# A nanobody against a RelE/StbE family toxin

How do you hold a surface that mixes greasy side chains, exposed backbone and charges of both signs? Polar groups give up water when they are buried and need partners in return, while hydrocarbon needs a close fit. That is our problem on this addiction module toxin, a RelE/StbE family protein from Cyanophyceae.

Here is the target: MSYQIEFSRRAEKNLKRLSRQDQKRISDKIDTLAQEPRPSGVEKLQGRGEDAYRIRVGMYRVLYEIRDRELVILGVAEKVHWLVK

And here is our starting nanobody: QVQLQESGGGLVQPGGSLRLSCAASGFTLSDYQLRWYRQAPGEEREFVAFISSEVDITNYADSVKGRFTISRDNGKNTLYLQMNSLKPEDTAVYFCVAGRTIRDLSWGQGTQVTVSS

This is the structural model for those sequences.
Amino acid sequence: MSYQIEFSRRAEKNLKRLSRQDQKRISDKIDTLAQEPRPSGVEKLQGRGEDAYRIRVGMYRVLYEIRDRELVILGVAEKVHWLVK
Amino acid sequence: QVQLQESGGGLVQPGGSLRLSCAASGFTLSDYQLRWYRQAPGEEREFVAFISSEVDITNYADSVKGRFTISRDNGKNTLYLQMNSLKPEDTAVYFCVAGRTIRDLSWGQGTQVTVSS
Repeated sequence: MSYQIEFSRRAEKNLKRLSRQDQKRISDKIDTLAQEPRPSGVEKLQGRGEDAYRIRVGMYRVLYEIRDRELVILGVAEKVHWLVK
Repeated sequence: QVQLQESGGGLVQPGGSLRLSCAASGFTLSDYQLRWYRQAPGEEREFVAFISSEVDITNYADSVKGRFTISRDNGKNTLYLQMNSLKPEDTAVYFCVAGRTIRDLSWGQGTQVTVSS
């Protein structure tokens, strides 16, 4: 079962700043999320009604949300604090 | 205002290849997330391939992974789908799709691909 991927404008802007190597690492991880959107090691964001998650990819964190059959990439940043704001 | 026109469909034998093109007018393709969908007779539209707007991150349906390649040429404002190792089950109308979000998609008119011996 595969989820359709969407990127927010913020996530696209975040990714544009990264090296091609880091973009590929994140892309490969997103591919696996499209097949299994709640893998082991994922952190569910608490205190909201949203189905939102954060996962580690090397030195980066990927913030995403699951909506029906969509996986929406909300942001990518080094260290988590930028994504929370 | 946004217009998408597919081309390159046709009849091909199993194991053959086709390259679909999608010419965009009224907008710049690199500003949009782009997708290919297909629809066989009597079936719902099926996701085929995705490419992100600025960094060319791609994703494919399992049924086409390894055989199909989505790409774009920003200089020609054109989206492509390279289809290799075609099978009868790939027979469908193929649609070029553009959107900033999955909820606000612009669709091309479609091009027929038929894989038959």

All the structures and binding effects we discuss come from computation, with nothing measured at the bench. Numbering runs sequentially along each chain, without an antibody scheme. Each mutant is built on the best design so far, the reference, and compared with it.

## The target's helices and neighbouring strand

We begin with S to T at position 53, in CDR2. This mutant is predicted to underperform the reference. Serine hydrogen-bonds to target E12, and threonine keeps that bonding while adding some packing there. The contacts do not explain the loss.

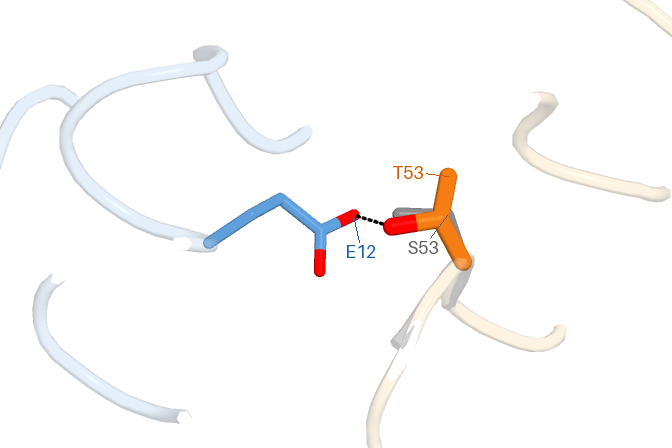
S to T at position 53 beside target E12, with the old side chain gray, the new one orange and the target blue. These views use one predicted model apiece and draw its polar contacts as dashes; the text follows the consensus of the predictions, so the two can differ.

Now take R to W at position 35, in CDR1. Predicted engagement fades sharply. Arginine donates a hydrogen bond to the backbone of target I5, whereas tryptophan leaves us without a reliable bound structure. A broad, rigid ring may be unable to replace that long, flexible donor.

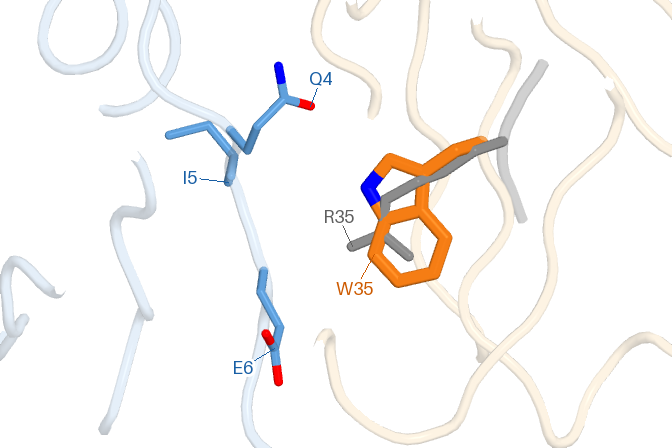
R to W at position 35, with target Q4, I5 and E6.

With I to N at position 57, in CDR2, we get a far weaker predicted hit than the reference. Isoleucine lies against target F7, L15 and S27, while the mutant cannot be placed with confidence. An amide presumably pays too much to leave water for this largely nonpolar patch.

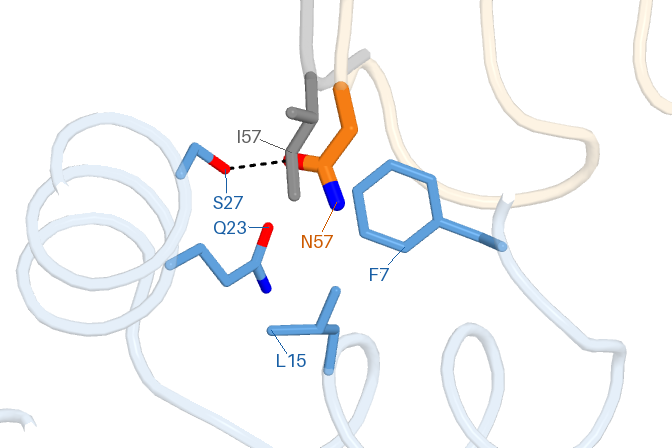
I to N at position 57, with target F7, L15, Q23 and S27.

Once we introduce E to L at position 54, also in CDR2, the nanobody becomes a tighter binder in the model. Glutamate's salt bridge to target K16 goes, the backbone hydrogen bond to E12 stays, and leucine rests against target R9, E12 and K13. Remember that charged side chains have hydrocarbon stems. Covering those, and removing an acid near E12, may be worth more than the salt bridge. This is our new reference.

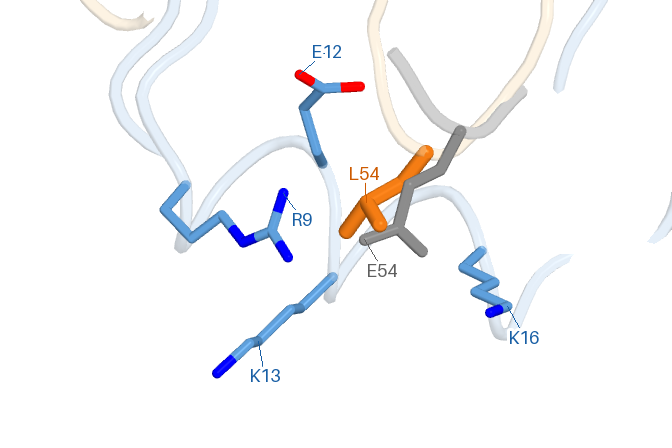
E to L at position 54, with target R9, E12, K13 and K16.

Over in CDR3, compare I to L at position 102 with the reference: the mutant is predicted to bind tighter. Both residues make a backbone hydrogen bond to target E6 and touch E70, but leucine also packs against Q4 and E6 in this comparison. Branching one carbon farther out seems to fit the strand better. We carry it forward.

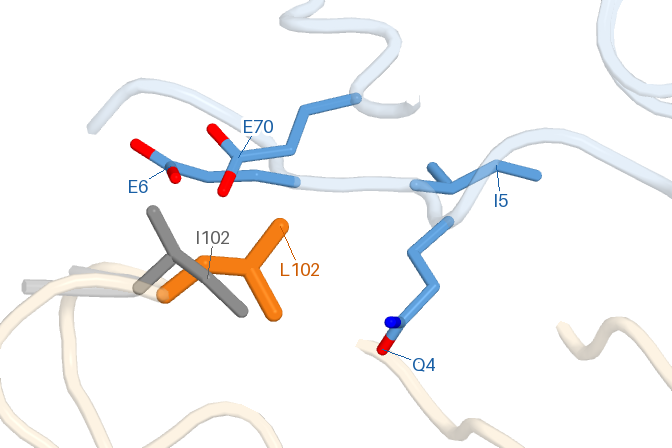
I to L at position 102, with target Q4, I5, E6 and E70.

Next come L to N at position 54 and I to F at position 57 together. Predicted binding is reduced, tentatively. Asparagine gains a backbone hydrogen bond to target K16 but gives up leucine's packing on K13 and K16. Phenylalanine extends its position's reach to target I5 and I30, while binder N59 loses touch with I5. We cannot assign the loss to either substitution alone.

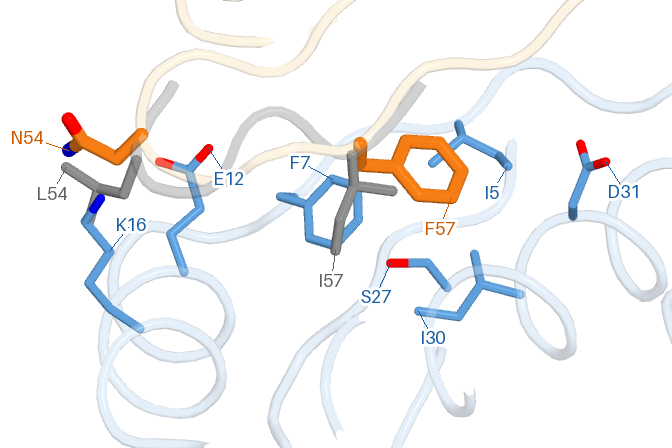
I to F at position 57 and L to N at position 54, with target I5, F7, E12, K16 and I30 among the residues drawn.

## Strand backbone and the acidic patch

Consider R to H at position 35 with R to K at position 103, in CDR3. The mutant's predicted binding falls far below the reference. Histidine loses the bond to the target's I5 backbone and finds no lasting replacement. R103 forms salt bridges with target D68 and E70, and lysine retains only the one to E70. Either loss could matter.

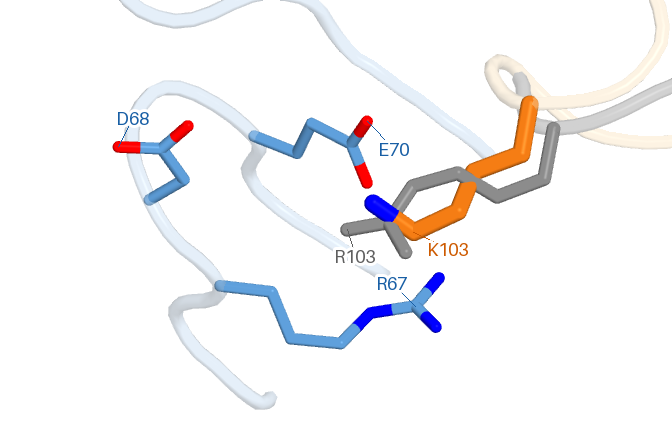
R to K at position 103, with target R67, D68 and E70.

## CDR2 and the helical face

With V to T at position 55, computed engagement likely remains steady. Threonine has much the same shape as valine and touches the same target residues, L15, K16 and Q23. This partly polar spot apparently tolerates a hydroxyl. The reference keeps valine.

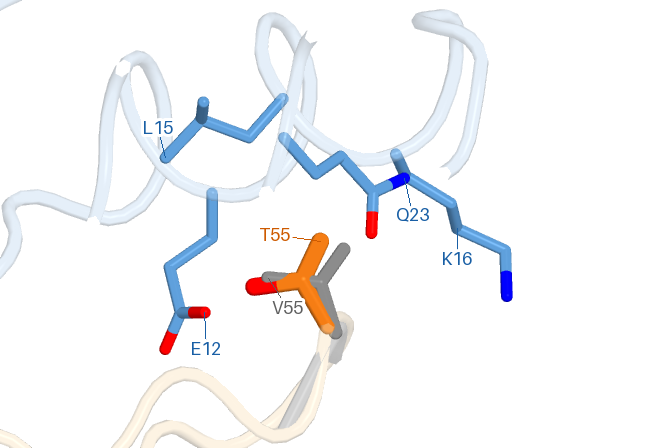
V to T at position 55, with target E12, L15, K16 and Q23.

Pairing V to I at position 55 with N to F at position 59 gives a stronger predicted hit, and both pass into the reference. Isoleucine keeps target L15 and K16, leaves Q23, and gains a backbone hydrogen bond to E12. At 59, asparagine touches target I5 and hydrogen-bonds to D31; phenylalanine gives up that bond and spreads across I5, F7, S27, I30 and D31. Binder K65 now forms a salt bridge with D31, although neighbouring binder residues shed some packing. A ring plausibly suits this hydrophobic patch between strand and helix, but this mutant cannot divide the credit.

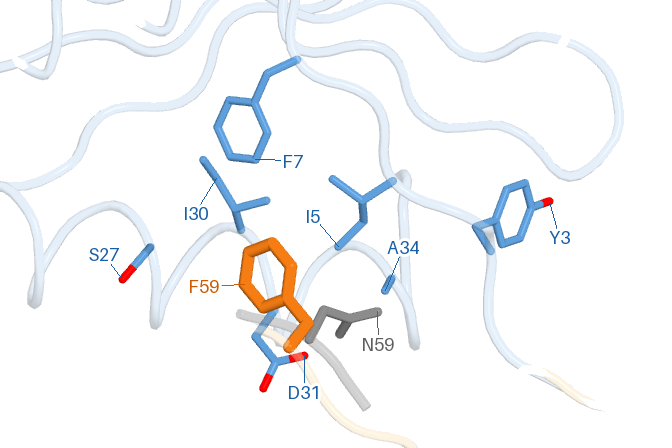
N to F at position 59, with target I5, F7, S27, I30 and D31 among the residues drawn.

Introduce L to I at position 54 and I to L at position 55, and the nanobody is predicted to be neither tighter nor weaker. Both backbones still bond to target E12. Position 54 loses packing on target K13 and K16, while 55 keeps L15 and K16. These isomers seem acceptable as a pair, and the reference stands.

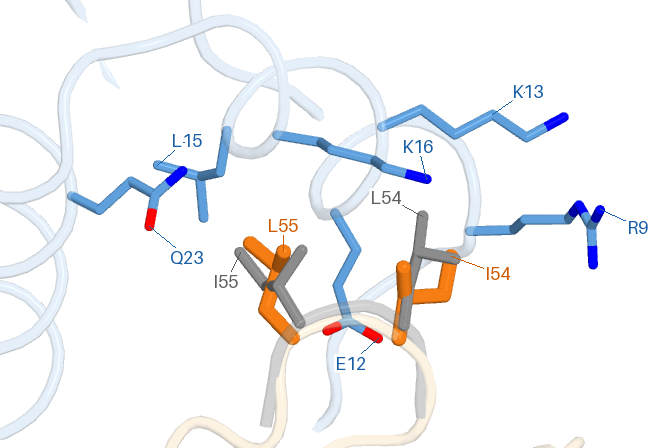
I to L at position 55 and L to I at position 54, with target E12, K13, L15 and K16 among the residues drawn.

## Around the target's I5

So what about R to P at position 35, against the reference? It is predicted to bind far more weakly, and no dependable complex emerges. Proline has no donor for the target's I5 backbone, and may also distort the nanobody's own strand.

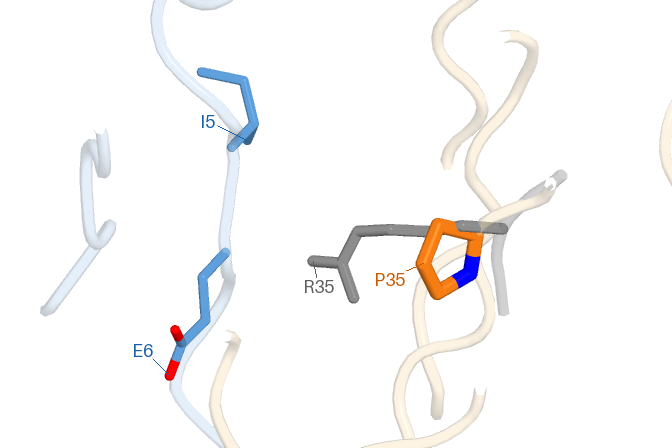
R to P at position 35, with target I5 and E6.

After F to T at position 59, computed binding is tentatively reduced. Threonine still touches target I5 and D31, but loses the ring's contacts with F7, S27 and I30. Here position 59 changes alone, supporting the idea that a large side chain helps fill this patch.

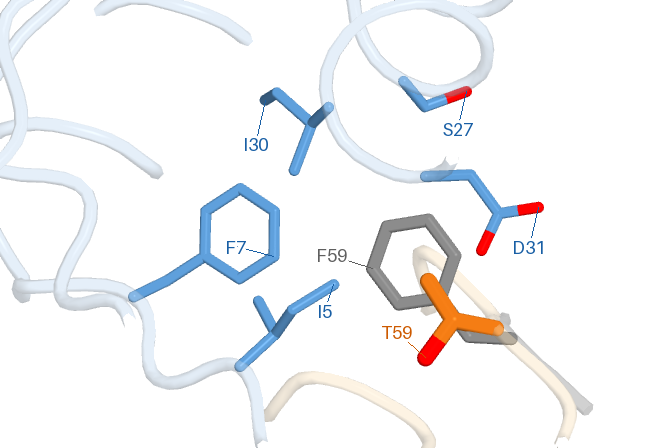
F to T at position 59, with target I5, F7, S27, I30 and D31.

The mutant with R to S at position 35 is predicted to underperform the reference. Serine makes no stable contact with the target, probably because it cannot reach the I5 backbone. The penalty is milder than with tryptophan or proline, perhaps because a small residue removes the bond without otherwise getting in the way.

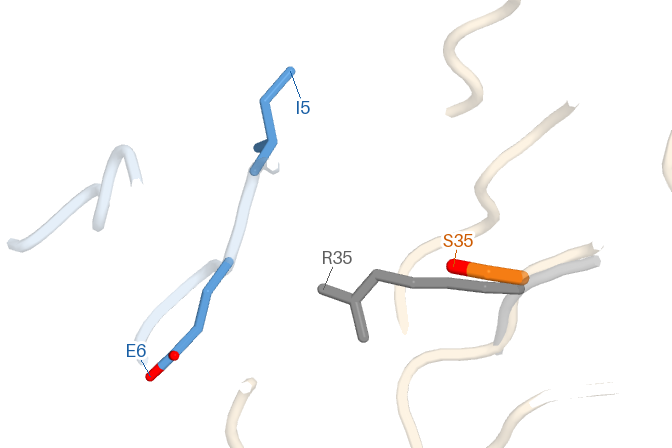
R to S at position 35, with target I5 and E6.

## CDR3 and its partners

With D to A at position 56, in CDR2, and L to R at position 102, predicted engagement likely fades. Position 56 only grazes target E12 either way. Arginine forms salt bridges with target D68 and E70, but leucine's packing on Q4 and E6 and its backbone bond to E6 disappear, and binder R103 loses D68. The arginines may be competing, though the alanine's effect is not isolated.

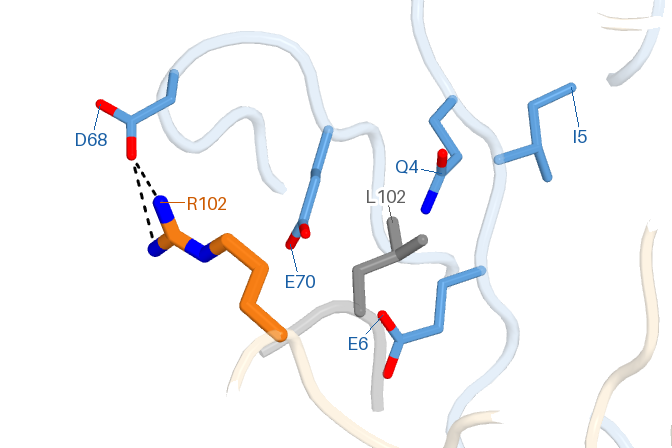
L to R at position 102, with target Q4, I5, E6, D68 and E70.

R to E at position 100 gives a predicted hit comparable to the reference. Either side chain merely brushes target E6, which probably explains why reversing the charge matters so little. We keep arginine.

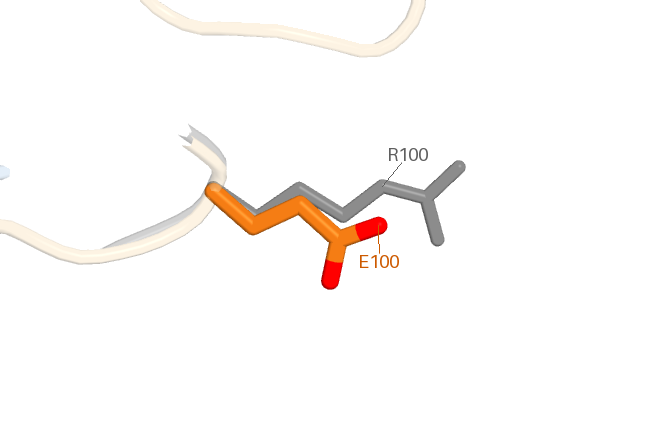
R to E at position 100, with no target residue close enough to be drawn.

Once R to G at position 103 is introduced, we have a weaker binder in the model. Glycine loses the salt bridges to target D68 and E70 and the packing on E70. Those interactions apparently outweigh arginine's proximity to the like-charged target R67, though added loop flexibility could also contribute.

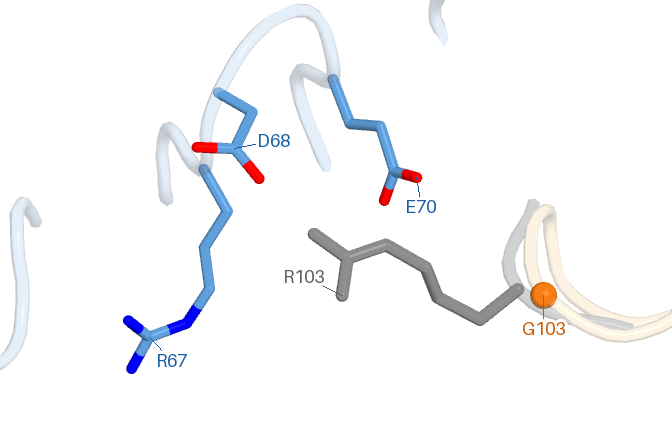
R to G at position 103, with target R67, D68 and E70.

Now set L to G at position 54 with L to V at position 102 against the reference: predicted binding is far weaker. Glycine loses leucine's packing along the helix, scarcely reaching target K16, and the bonds to target E12 from binder positions 52, 54 and 55 vanish. Valine keeps its backbone bond to target E6 but no longer packs there. Both regions lose contact, so the blame stays undivided.

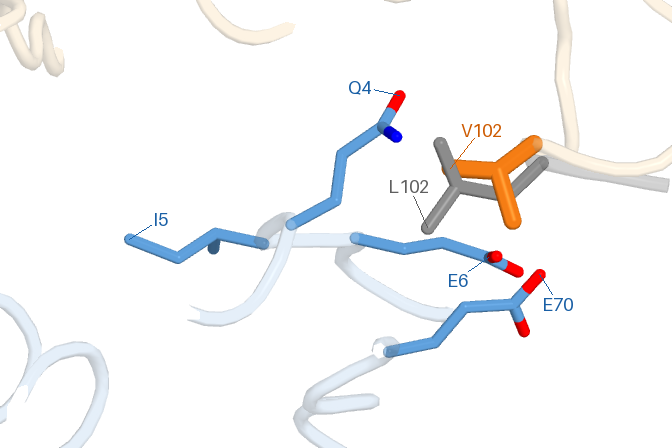
L to V at position 102, with target Q4, I5, E6 and E70.

## The whole interface

Our best design combines E to L at position 54, V to I at position 55, N to F at position 59 and I to L at position 102. It has a confidently modelled interface and is predicted to bind far better than the starting nanobody.

Its sequence is: QVQLQESGGGLVQPGGSLRLSCAASGFTLSDYQLRWYRQAPGEEREFVAFISSLIDITFYADSVKGRFTISRDNGKNTLYLQMNSLKPEDTAVYFCVAGRTLRDLSWGQGTQVTVSS

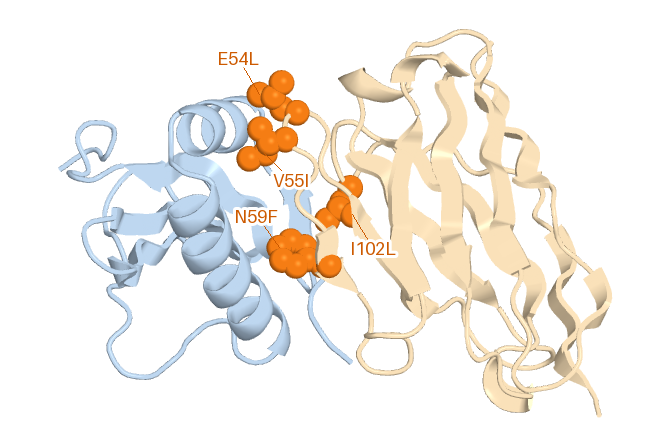
The final complex, with the target pale blue, the binder pale orange and the side chains that differ from the start as orange spheres.

What does this target want? The predictions favor polar anchors with fitted nonpolar packing around them. Keep the binder's R35 reaching the target's I5 backbone, R103 facing target D68 and E70, and S53 with its neighbouring backbone bonding to target E12. Binder Q33 and Y37 also hydrogen-bond to the target's strand, though neither is tested here.

For packing, the predictions favor a branched aliphatic residue at binder position 54 along the helix, isoleucine at 57 and phenylalanine at 59 around target F7, and leucine at 102 across target Q4, E6 and E70. Positions 55 and 100 look more forgiving. They argue against replacing R35, putting threonine at 53 or asparagine at 57, shrinking 59 or 103, and trading close packing for a salt bridge simply because an opposite charge is nearby.